Q: The target is the bacterial enzyme 2-amino-4-hydroxy-6-hydroxymethyldihydropteridine pyrophosphokinase.

Target sequence: MAIVYLSIGSNLGDREKNLSRSIELLEQAGIFVKKRSSVYETEPWGEKNQPLFLNMALEVETEFKPQELLRVLKNVETEVGREKSYVWGPRIIDIDILLYNHIIVNEDTLKIPHPFMHERDFVLRPLDEIAPDVMHPLLKMNIHELLSQFDRMPTRNHGIS

Starting binder sequence: SEEEFRALLREFRRANREYRETGDPELLRRAKRLFRRLRRMYDRLYPDDPFEDLFNRGGRRRQ

Predicted complex (target, then binder):
Amino acid sequence: MAIVYLSIGSNLGDREKNLSRSIELLEQAGIFVKKRSSVYETEPWGEKNQPLFLNMALEVETEFKPQELLRVLKNVETEVGREKSYVWGPRIIDIDILLYNHIIVNEDTLKIPHPFMHERDFVLRPLDEIAPDVMHPLLKMNIHELLSQFDRMPTRNHGIS
Amino acid sequence: SEEEFRALLREFRRANREYRETGDPELLRRAKRLFRRLRRMYDRLYPDDPFEDLFNRGGRRRQ
Repeated sequence: MAIVYLSIGSNLGDREKNLSRSIELLEQAGIFVKKRSSVYETEPWGEKNQPLFLNMALEVETEFKPQELLRVLKNVETEVGREKSYVWGPRIIDIDILLYNHIIVNEDTLKIPHPFMHERDFVLRPLDEIAPDVMHPLLKMNIHELLSQFDRMPTRNHGIS
Repeated sequence: SEEEFRALLREFRRANREYRETGDPELLRRAKRLFRRLRRMYDRLYPDDPFEDLFNRGGRRRQ
């Protein structure tokens, strides 16, 4: 079993229900949720006319290899959208792979660690809640140190979703 | 056999559901063990099909 950290976000429809339904579908597919953060509400980057995002982080265990996991996660995103009558509409849930054990993946379709996780407070804060000591294998810093570094930047209110 | 595979899939789904309802760590261990067996049997029965398709709605089993 691999230990994987995921980010989940929603800004359309019943956002809390979208998050909880995503977790149910993950577990039905044999992705076992070990920890979940609180739900955080964040402003969308650059566009004031959009609803606020709800974001959370998950620690999961899985037998899926990285590319297999990516495909299952994309299917979960699609299923939540279909269940909410958004068959061809905008995606109502986003699920991102942040970390997969301690490995580095650098492929056209998949990058692990997530290339922007260290620049996003809506990722770092929920992840710090559940996994402050987990190491970023490229940056050689744990999650708590990354969040502290983010908060010390001159433009630390980034609200990027 | 496909019959054995379907029986194993039902066992996995039951153990997994019961774990979600109870939080019992023994059911979690059983669900993980059944999931690994499912993967091995699927790969043997359907060597050209990705295992994750088992969890994909509208799956490729409609030939």

A: All structures and binding effects here are computed, so experiments might show something different.

Q: The first round puts tyrosine in place of the binder's Phe12, which only grazes target Gln28, Gly30 and Phe32. Does the variant gain or lose affinity?

A: Neither; predicted affinity is about the same, so the starting design remains the parent, the design to beat. Tyrosine keeps the ring and hydrogen-bonds to the backbone of target Gln28 and Gly30, with no evident net benefit.

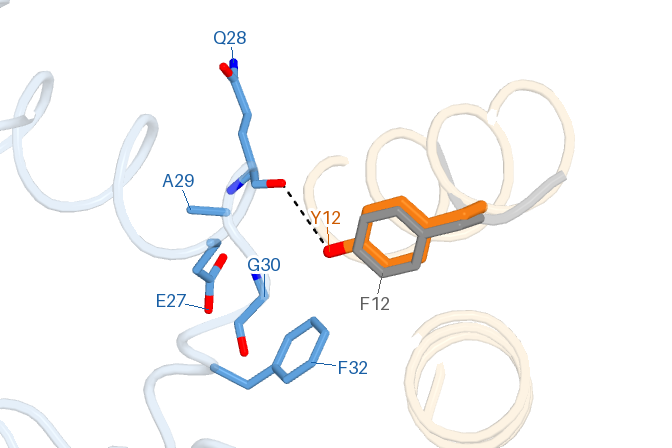
Tyrosine in place of Phe12 near target Gln28, Gly30 and Phe32, with the old side chain gray, the new one orange and target residues blue. The close-ups each come from a single predicted structure, whose polar contacts are dashed; only those that persist from model to model count as bonds in the text.

Q: Is lysine in place of that same lightly touching Phe12 likely to hurt the interaction?

A: Yes, it is predicted to hurt badly, and Phe12 stays. No reliable bound arrangement emerges. Since tyrosine is tolerated, the ring may matter more than its sparse contacts suggest.

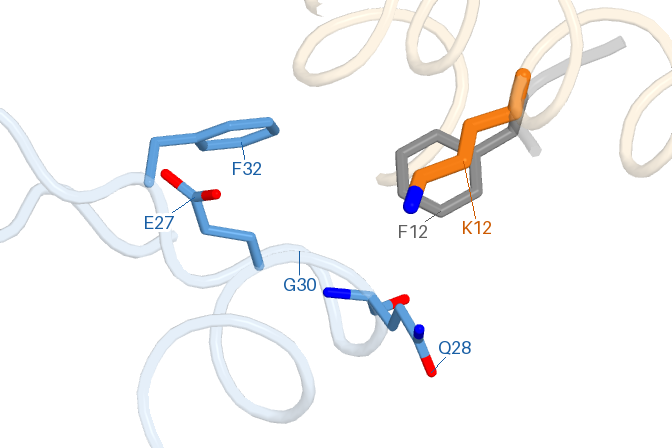
Lysine in place of Phe12, with target Gln28, Gly30 and Phe32.

Q: Binder Lys32 rests against target Met1 and Phe32 and forms a salt bridge with Glu61. Weaker or stronger with glutamate in its place?

A: Much weaker, by prediction, so the parent stands. The binder has no convincing placement, probably because the replacement turns attraction to target Glu61 into repulsion.

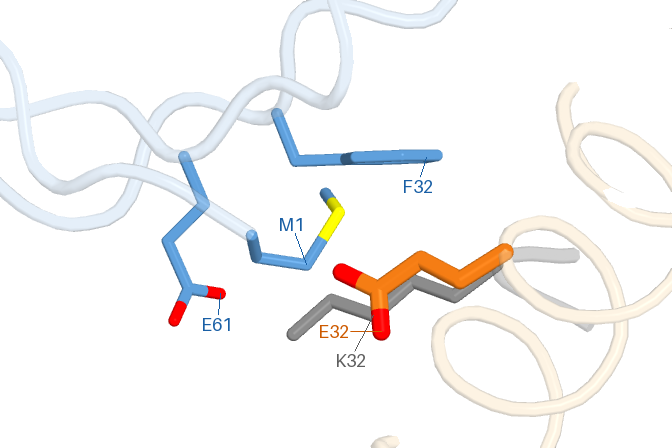
Glutamate in place of Lys32, with target Met1, Phe32 and Glu61.

Q: Binder Arg20 lies against target Glu27. Does asparagine in its place gain or lose affinity?

A: It loses predicted affinity and is dropped. The binding position becomes uncertain. Asparagine is short and neutral, so it may lack both the reach and the charge that suit this acidic neighbor.

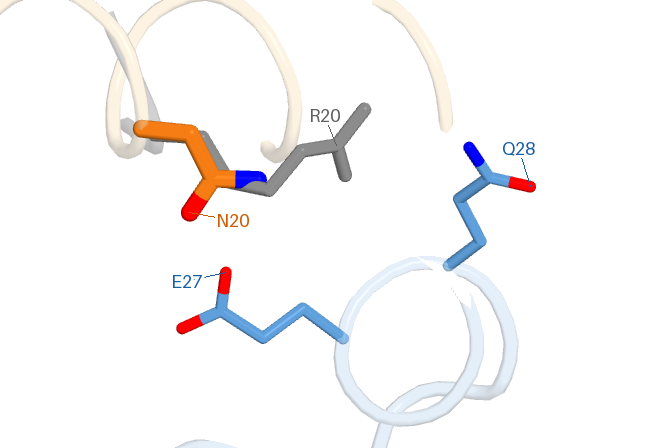
Asparagine in place of Arg20, with target Glu27 and Gln28.

Q: Arg57, in a binder loop, packs against target Glu79 and forms a salt bridge with it. Would tyrosine in its place hurt?

A: No, it should help, according to the prediction, and this variant becomes the parent. Tyr57 contacts target Leu25 and Glu79 and hydrogen-bonds to the Leu25 backbone. Binder Asp53 also gains a salt bridge with target Arg71. A ring covering nonpolar surface, anchored by its hydroxyl, plausibly outweighs the lost charge pair.

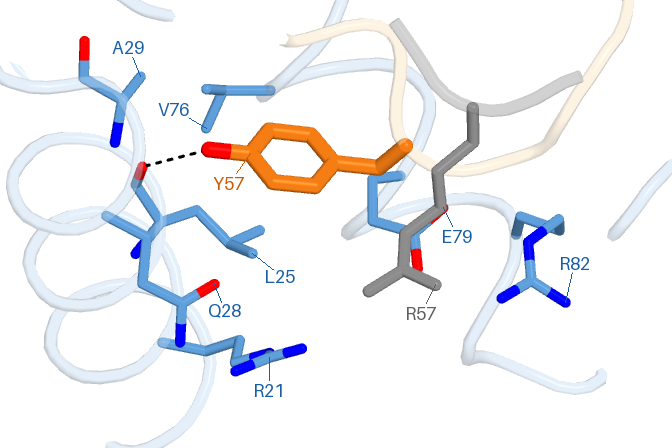
Tyrosine in place of Arg57, with target Leu25, Gln28, Val76 and Glu79.

Q: Back to binder Lys32, which touches target Met1 and Phe32 and pairs with Glu61. Weaker or stronger with phenylalanine in its place?

A: Far weaker in the model, so lysine stays. No dependable complex appears. Both glutamate and phenylalanine remove the positive charge, which suggests that the pairing with target Glu61 matters and that nonpolar bulk cannot substitute.

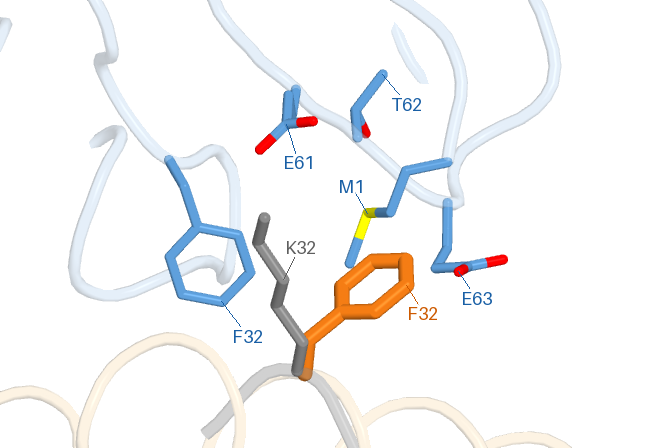
Phenylalanine in place of Lys32, with target Met1, Phe32 and Glu61.

Q: Phe55, in the binder's third helix, sits against target Ala29 and Phe64. Does tyrosine in its place gain or lose affinity?

A: It loses affinity in the prediction, and the parent is kept. Tyr55 touches target Gln28 and Ala29 and hydrogen-bonds to the Gln28 backbone, but leaves Phe64. Other contacts shuffle, with binder Ala31 losing target Phe32. Accommodating the hydroxyl may pull the ring from a better nonpolar seat.

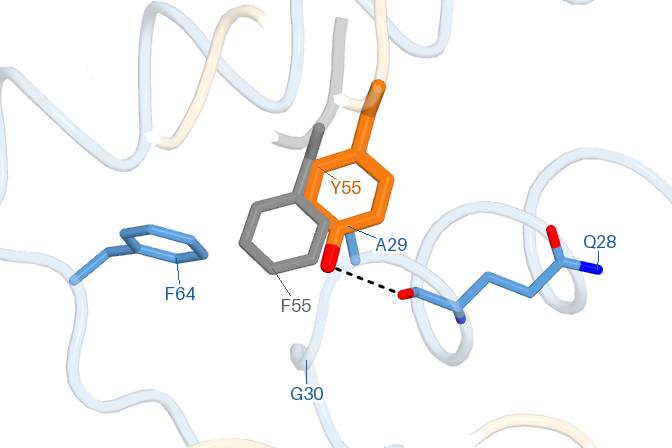
Tyrosine in place of Phe55, with target Gln28, Ala29 and Phe64.

Q: Arg61, near the binder's end, forms a salt bridge with target Glu79 but lies close to the like-charged Arg82. Is glutamate in its place likely to hurt?

A: No, the modelled interaction stays about the same, and the parent is unchanged. The glutamate makes no lasting contact with the target. Perhaps the lost attraction and lost repulsion cancel, or this tail simply contributes little.

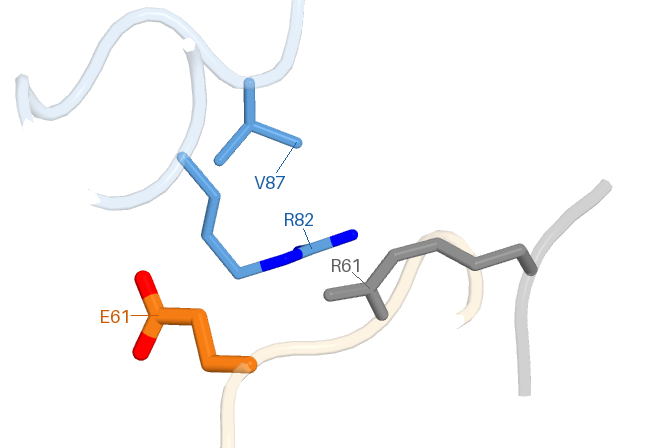
Glutamate in place of Arg61, with target Arg82 and Val87.

Q: Binder Arg39 hydrogen-bonds to the backbone of target Glu63 and forms a salt bridge with Glu68, though Lys65 is close. Weaker or stronger with methionine in its place?

A: Much weaker, as computed, so Arg39 remains. The model cannot settle on a bound position. Methionine is long but supplies neither the charge nor the hydrogen bond, which apparently outweigh any repulsion from target Lys65.

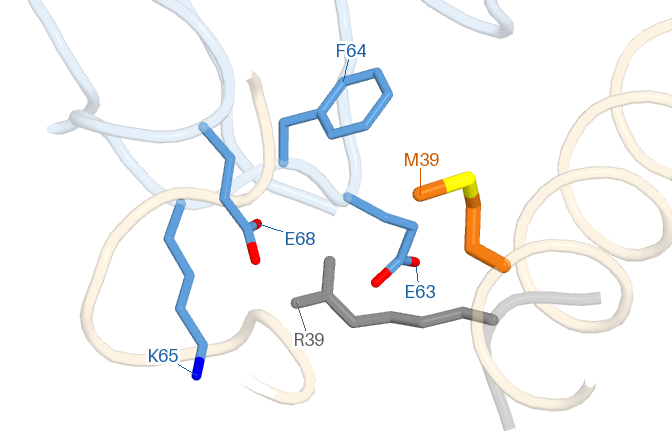
Methionine in place of Arg39, with target Glu63, Lys65 and Glu68.

Q: Phe35, in the binder's second helix, covers target Ala29, Gly30, Glu63 and Phe64. Does alanine in its place gain or lose affinity?

A: It loses a great deal of predicted affinity and is discarded. No trustworthy docking results. A lone methyl group probably leaves a gap in the middle of the interface.

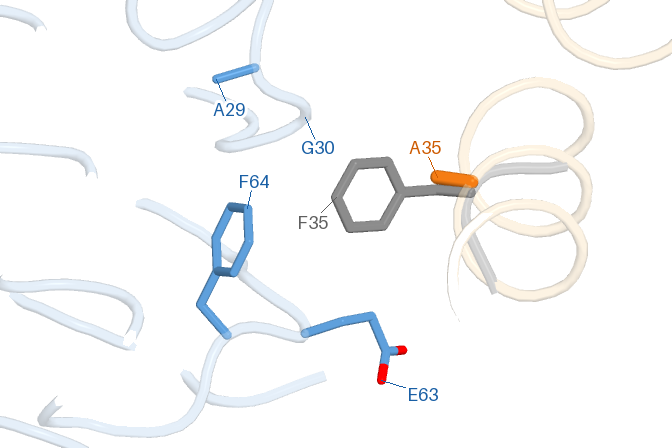
Alanine in place of Phe35, with target Ala29, Gly30, Glu63 and Phe64.

Q: Asn16, in the binder's first helix, hydrogen-bonds to the backbone of target Glu27. Would glutamine in its place hurt?

A: Yes, the prediction says it does, so Asn16 stays. Glutamine keeps the hydrogen bond and adds packing against target Glu27 and Phe32, while binder Arg20 loses its contact with Glu27. The extra length may nudge the helix, though the contacts do not clearly explain the loss.

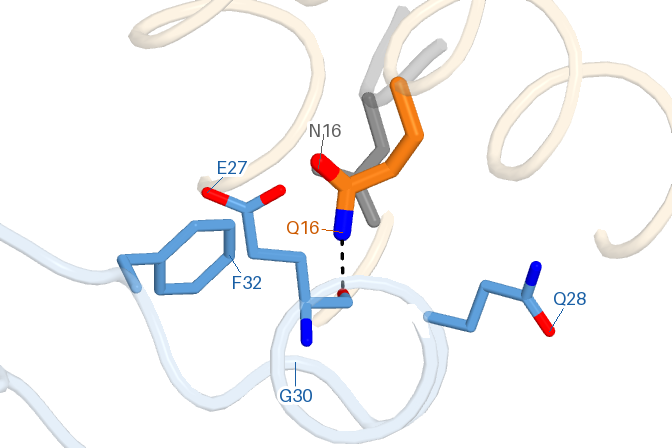
Glutamine in place of Asn16, with target Glu27 and Phe32.

Q: In the current parent, binder Phe12 leans on target Phe32. Weaker or stronger with asparagine in place of Phe12?

A: Far weaker by prediction, and it is not kept. As with lysine, the bound arrangement is unresolved. Of the residues tried here, only the aromatic ones hold up, perhaps because a ring both meets the target and supports the binder's own fold.

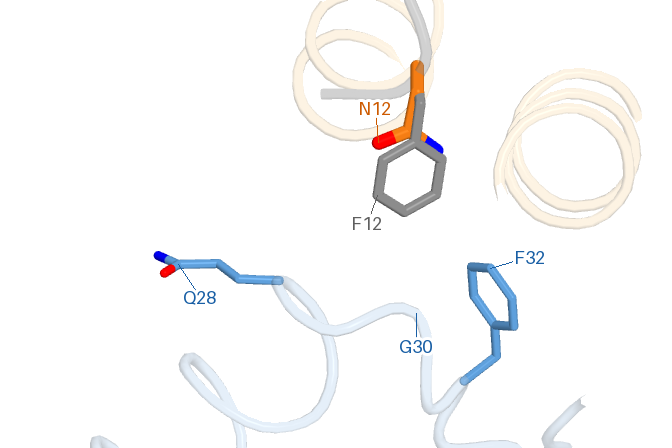
Asparagine in place of Phe12, with target Gln28, Gly30 and Phe32.

Q: Asn56, just after the binder's third helix, touches target Asn75. Does leucine in its place gain or lose affinity?

A: It gains substantially in predicted affinity and becomes the parent, with Tyr57 retained. Leu56 packs against target Arg71, Val72 and Asn75. Binder Glu52 now also reaches Val72, and Tyr57 gains a backbone hydrogen bond to Asn75. Leucine likely suits the valine and the nonpolar stem of the arginine better than a polar amide does.

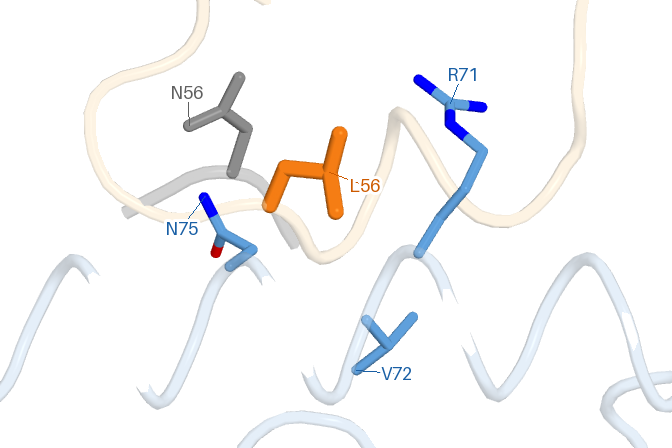
Leucine in place of Asn56, with target Arg71, Val72 and Asn75.

Q: Binder Phe35 now contacts target Gly30, Glu63 and Phe64. Is histidine in its place likely to hurt?

A: Yes, severely in the model, so the parent stands. The complex has no well-defined arrangement. Histidine keeps a ring but is smaller and more polar; together with alanine, it suggests a need for substantial nonpolar bulk.

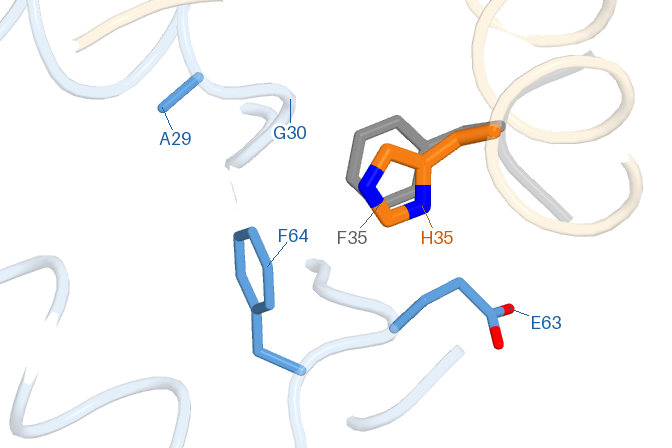
Histidine in place of Phe35, with target Gly30, Glu63 and Phe64.

Q: Weaker or stronger with isoleucine in place of Phe35, facing those same target residues?

A: Stronger, by prediction, and it joins Leu56 and Tyr57 in the new parent. Ile35 keeps target Gly30 and Glu63 and trades Phe64 for Phe32. Binder Arg36 gains contact with target Met1, and Tyr57 with Gln28. The position seems to need a well-fitting hydrophobic group, which does not have to be aromatic.

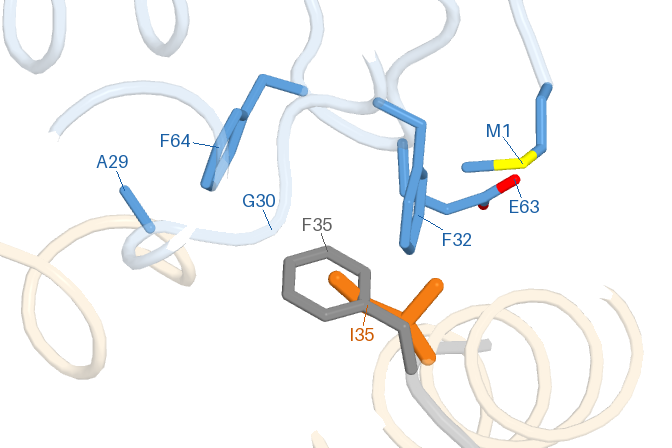
Isoleucine in place of Phe35, with target Gly30, Phe32, Glu63 and Phe64.

Q: Ala31, in the binder's second helix, rests on target Phe32. Does glycine in its place gain or lose affinity?

A: It loses heavily in computed affinity, so alanine stays. Glycine scarcely reaches target Phe32, and binder Lys32 loses target Met1, although small contacts appear elsewhere. Removing the methyl group probably costs close packing, and glycine also tends to destabilize helices.

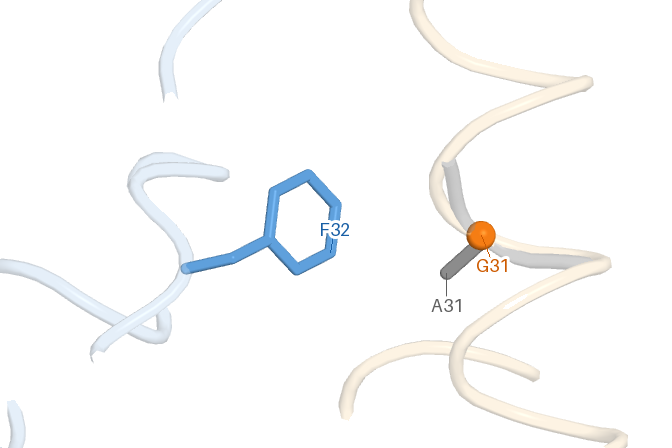
Glycine in place of Ala31, with target Phe32.

Q: Binder Arg20 now lies along target Glu27 and Gln28. Would tyrosine in its place hurt?

A: Yes, a large loss is predicted, and Arg20 is kept. Tyrosine still touches target Glu27 and hydrogen-bonds to the Val33 backbone, but contact with Gln28 is lost, both here and at binder Tyr57. With asparagine also unfavorable, a long, positive side chain appears to suit this spot.

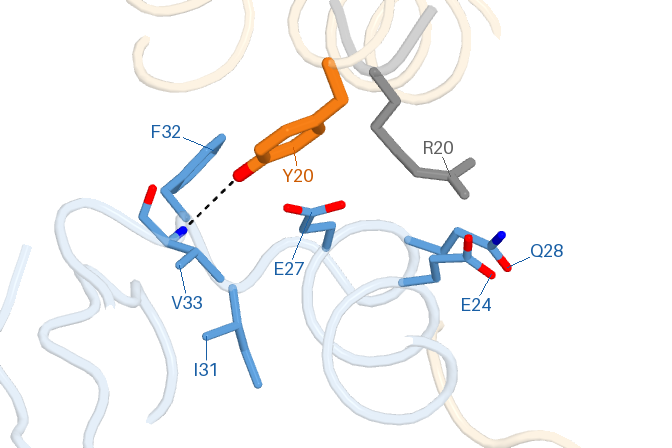
Tyrosine in place of Arg20, with target Glu27, Gln28 and Val33.

Q: Arg36, in the binder's second helix, packs against target Met1 and Glu63. Weaker or stronger with alanine in its place?

A: Much weaker in the prediction, so the parent stays. No credible binding position is found. Alanine presumably cannot reach those neighbors, and it removes a positive charge beside the acidic Glu63.

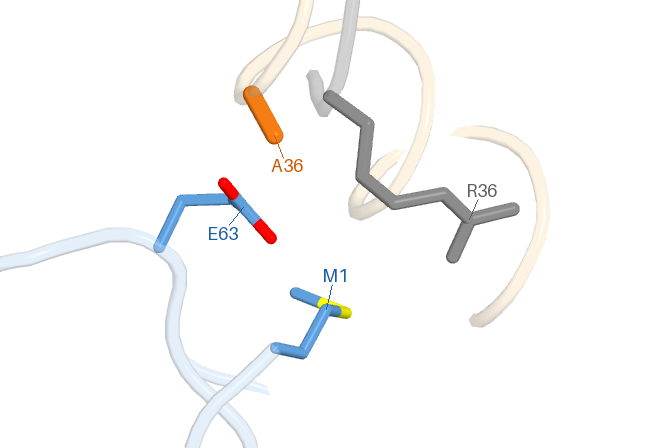
Alanine in place of Arg36, with target Met1 and Glu63.

Q: Which design is best overall?

A: The one with isoleucine in place of Phe35, leucine in place of Asn56 and tyrosine in place of Arg57. It is predicted to bind far better than the starting design, with a confidently modelled interface.

Final binder sequence: SEEEFRALLREFRRANREYRETGDPELLRRAKRLIRRLRRMYDRLYPDDPFEDLFLYGGRRRQ

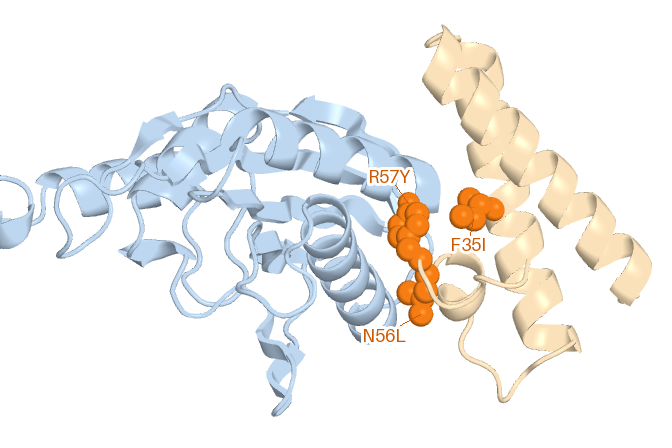
The whole final complex, with the target pale blue, the binder pale orange and the side chains that differ from the start as orange spheres.

Q: What does this target want from a binder?

A: The predictions favor nonpolar packing flanked by well-placed charges. Around target Phe32, they favor an aromatic ring at binder position 12, alanine at 31 and isoleucine at 35. Binder Phe55 suits target Ala29 and Phe64, Leu56 suits the patch around Val72, and Tyr57 offers packing and a hydrogen bond at Leu25.

Facing the target's acidic residues, they favor long, positive binder side chains: Arg20 by Glu27, Lys32 by Glu61, Arg36 by Glu63 and Arg39 by Glu68. The short amide of binder Asn16 suits the backbone of target Glu27, while the charge at binder position 61 seems to matter little.

They argue against removing the positive charge at binder positions 20, 32, 36 or 39, losing the ring at 12, putting glycine at 31, or using tiny or polar residues at 35. An added hydrogen bond is no guarantee either: tyrosine makes one at 12, 20, 55 and 57, yet improves predicted binding only at 57.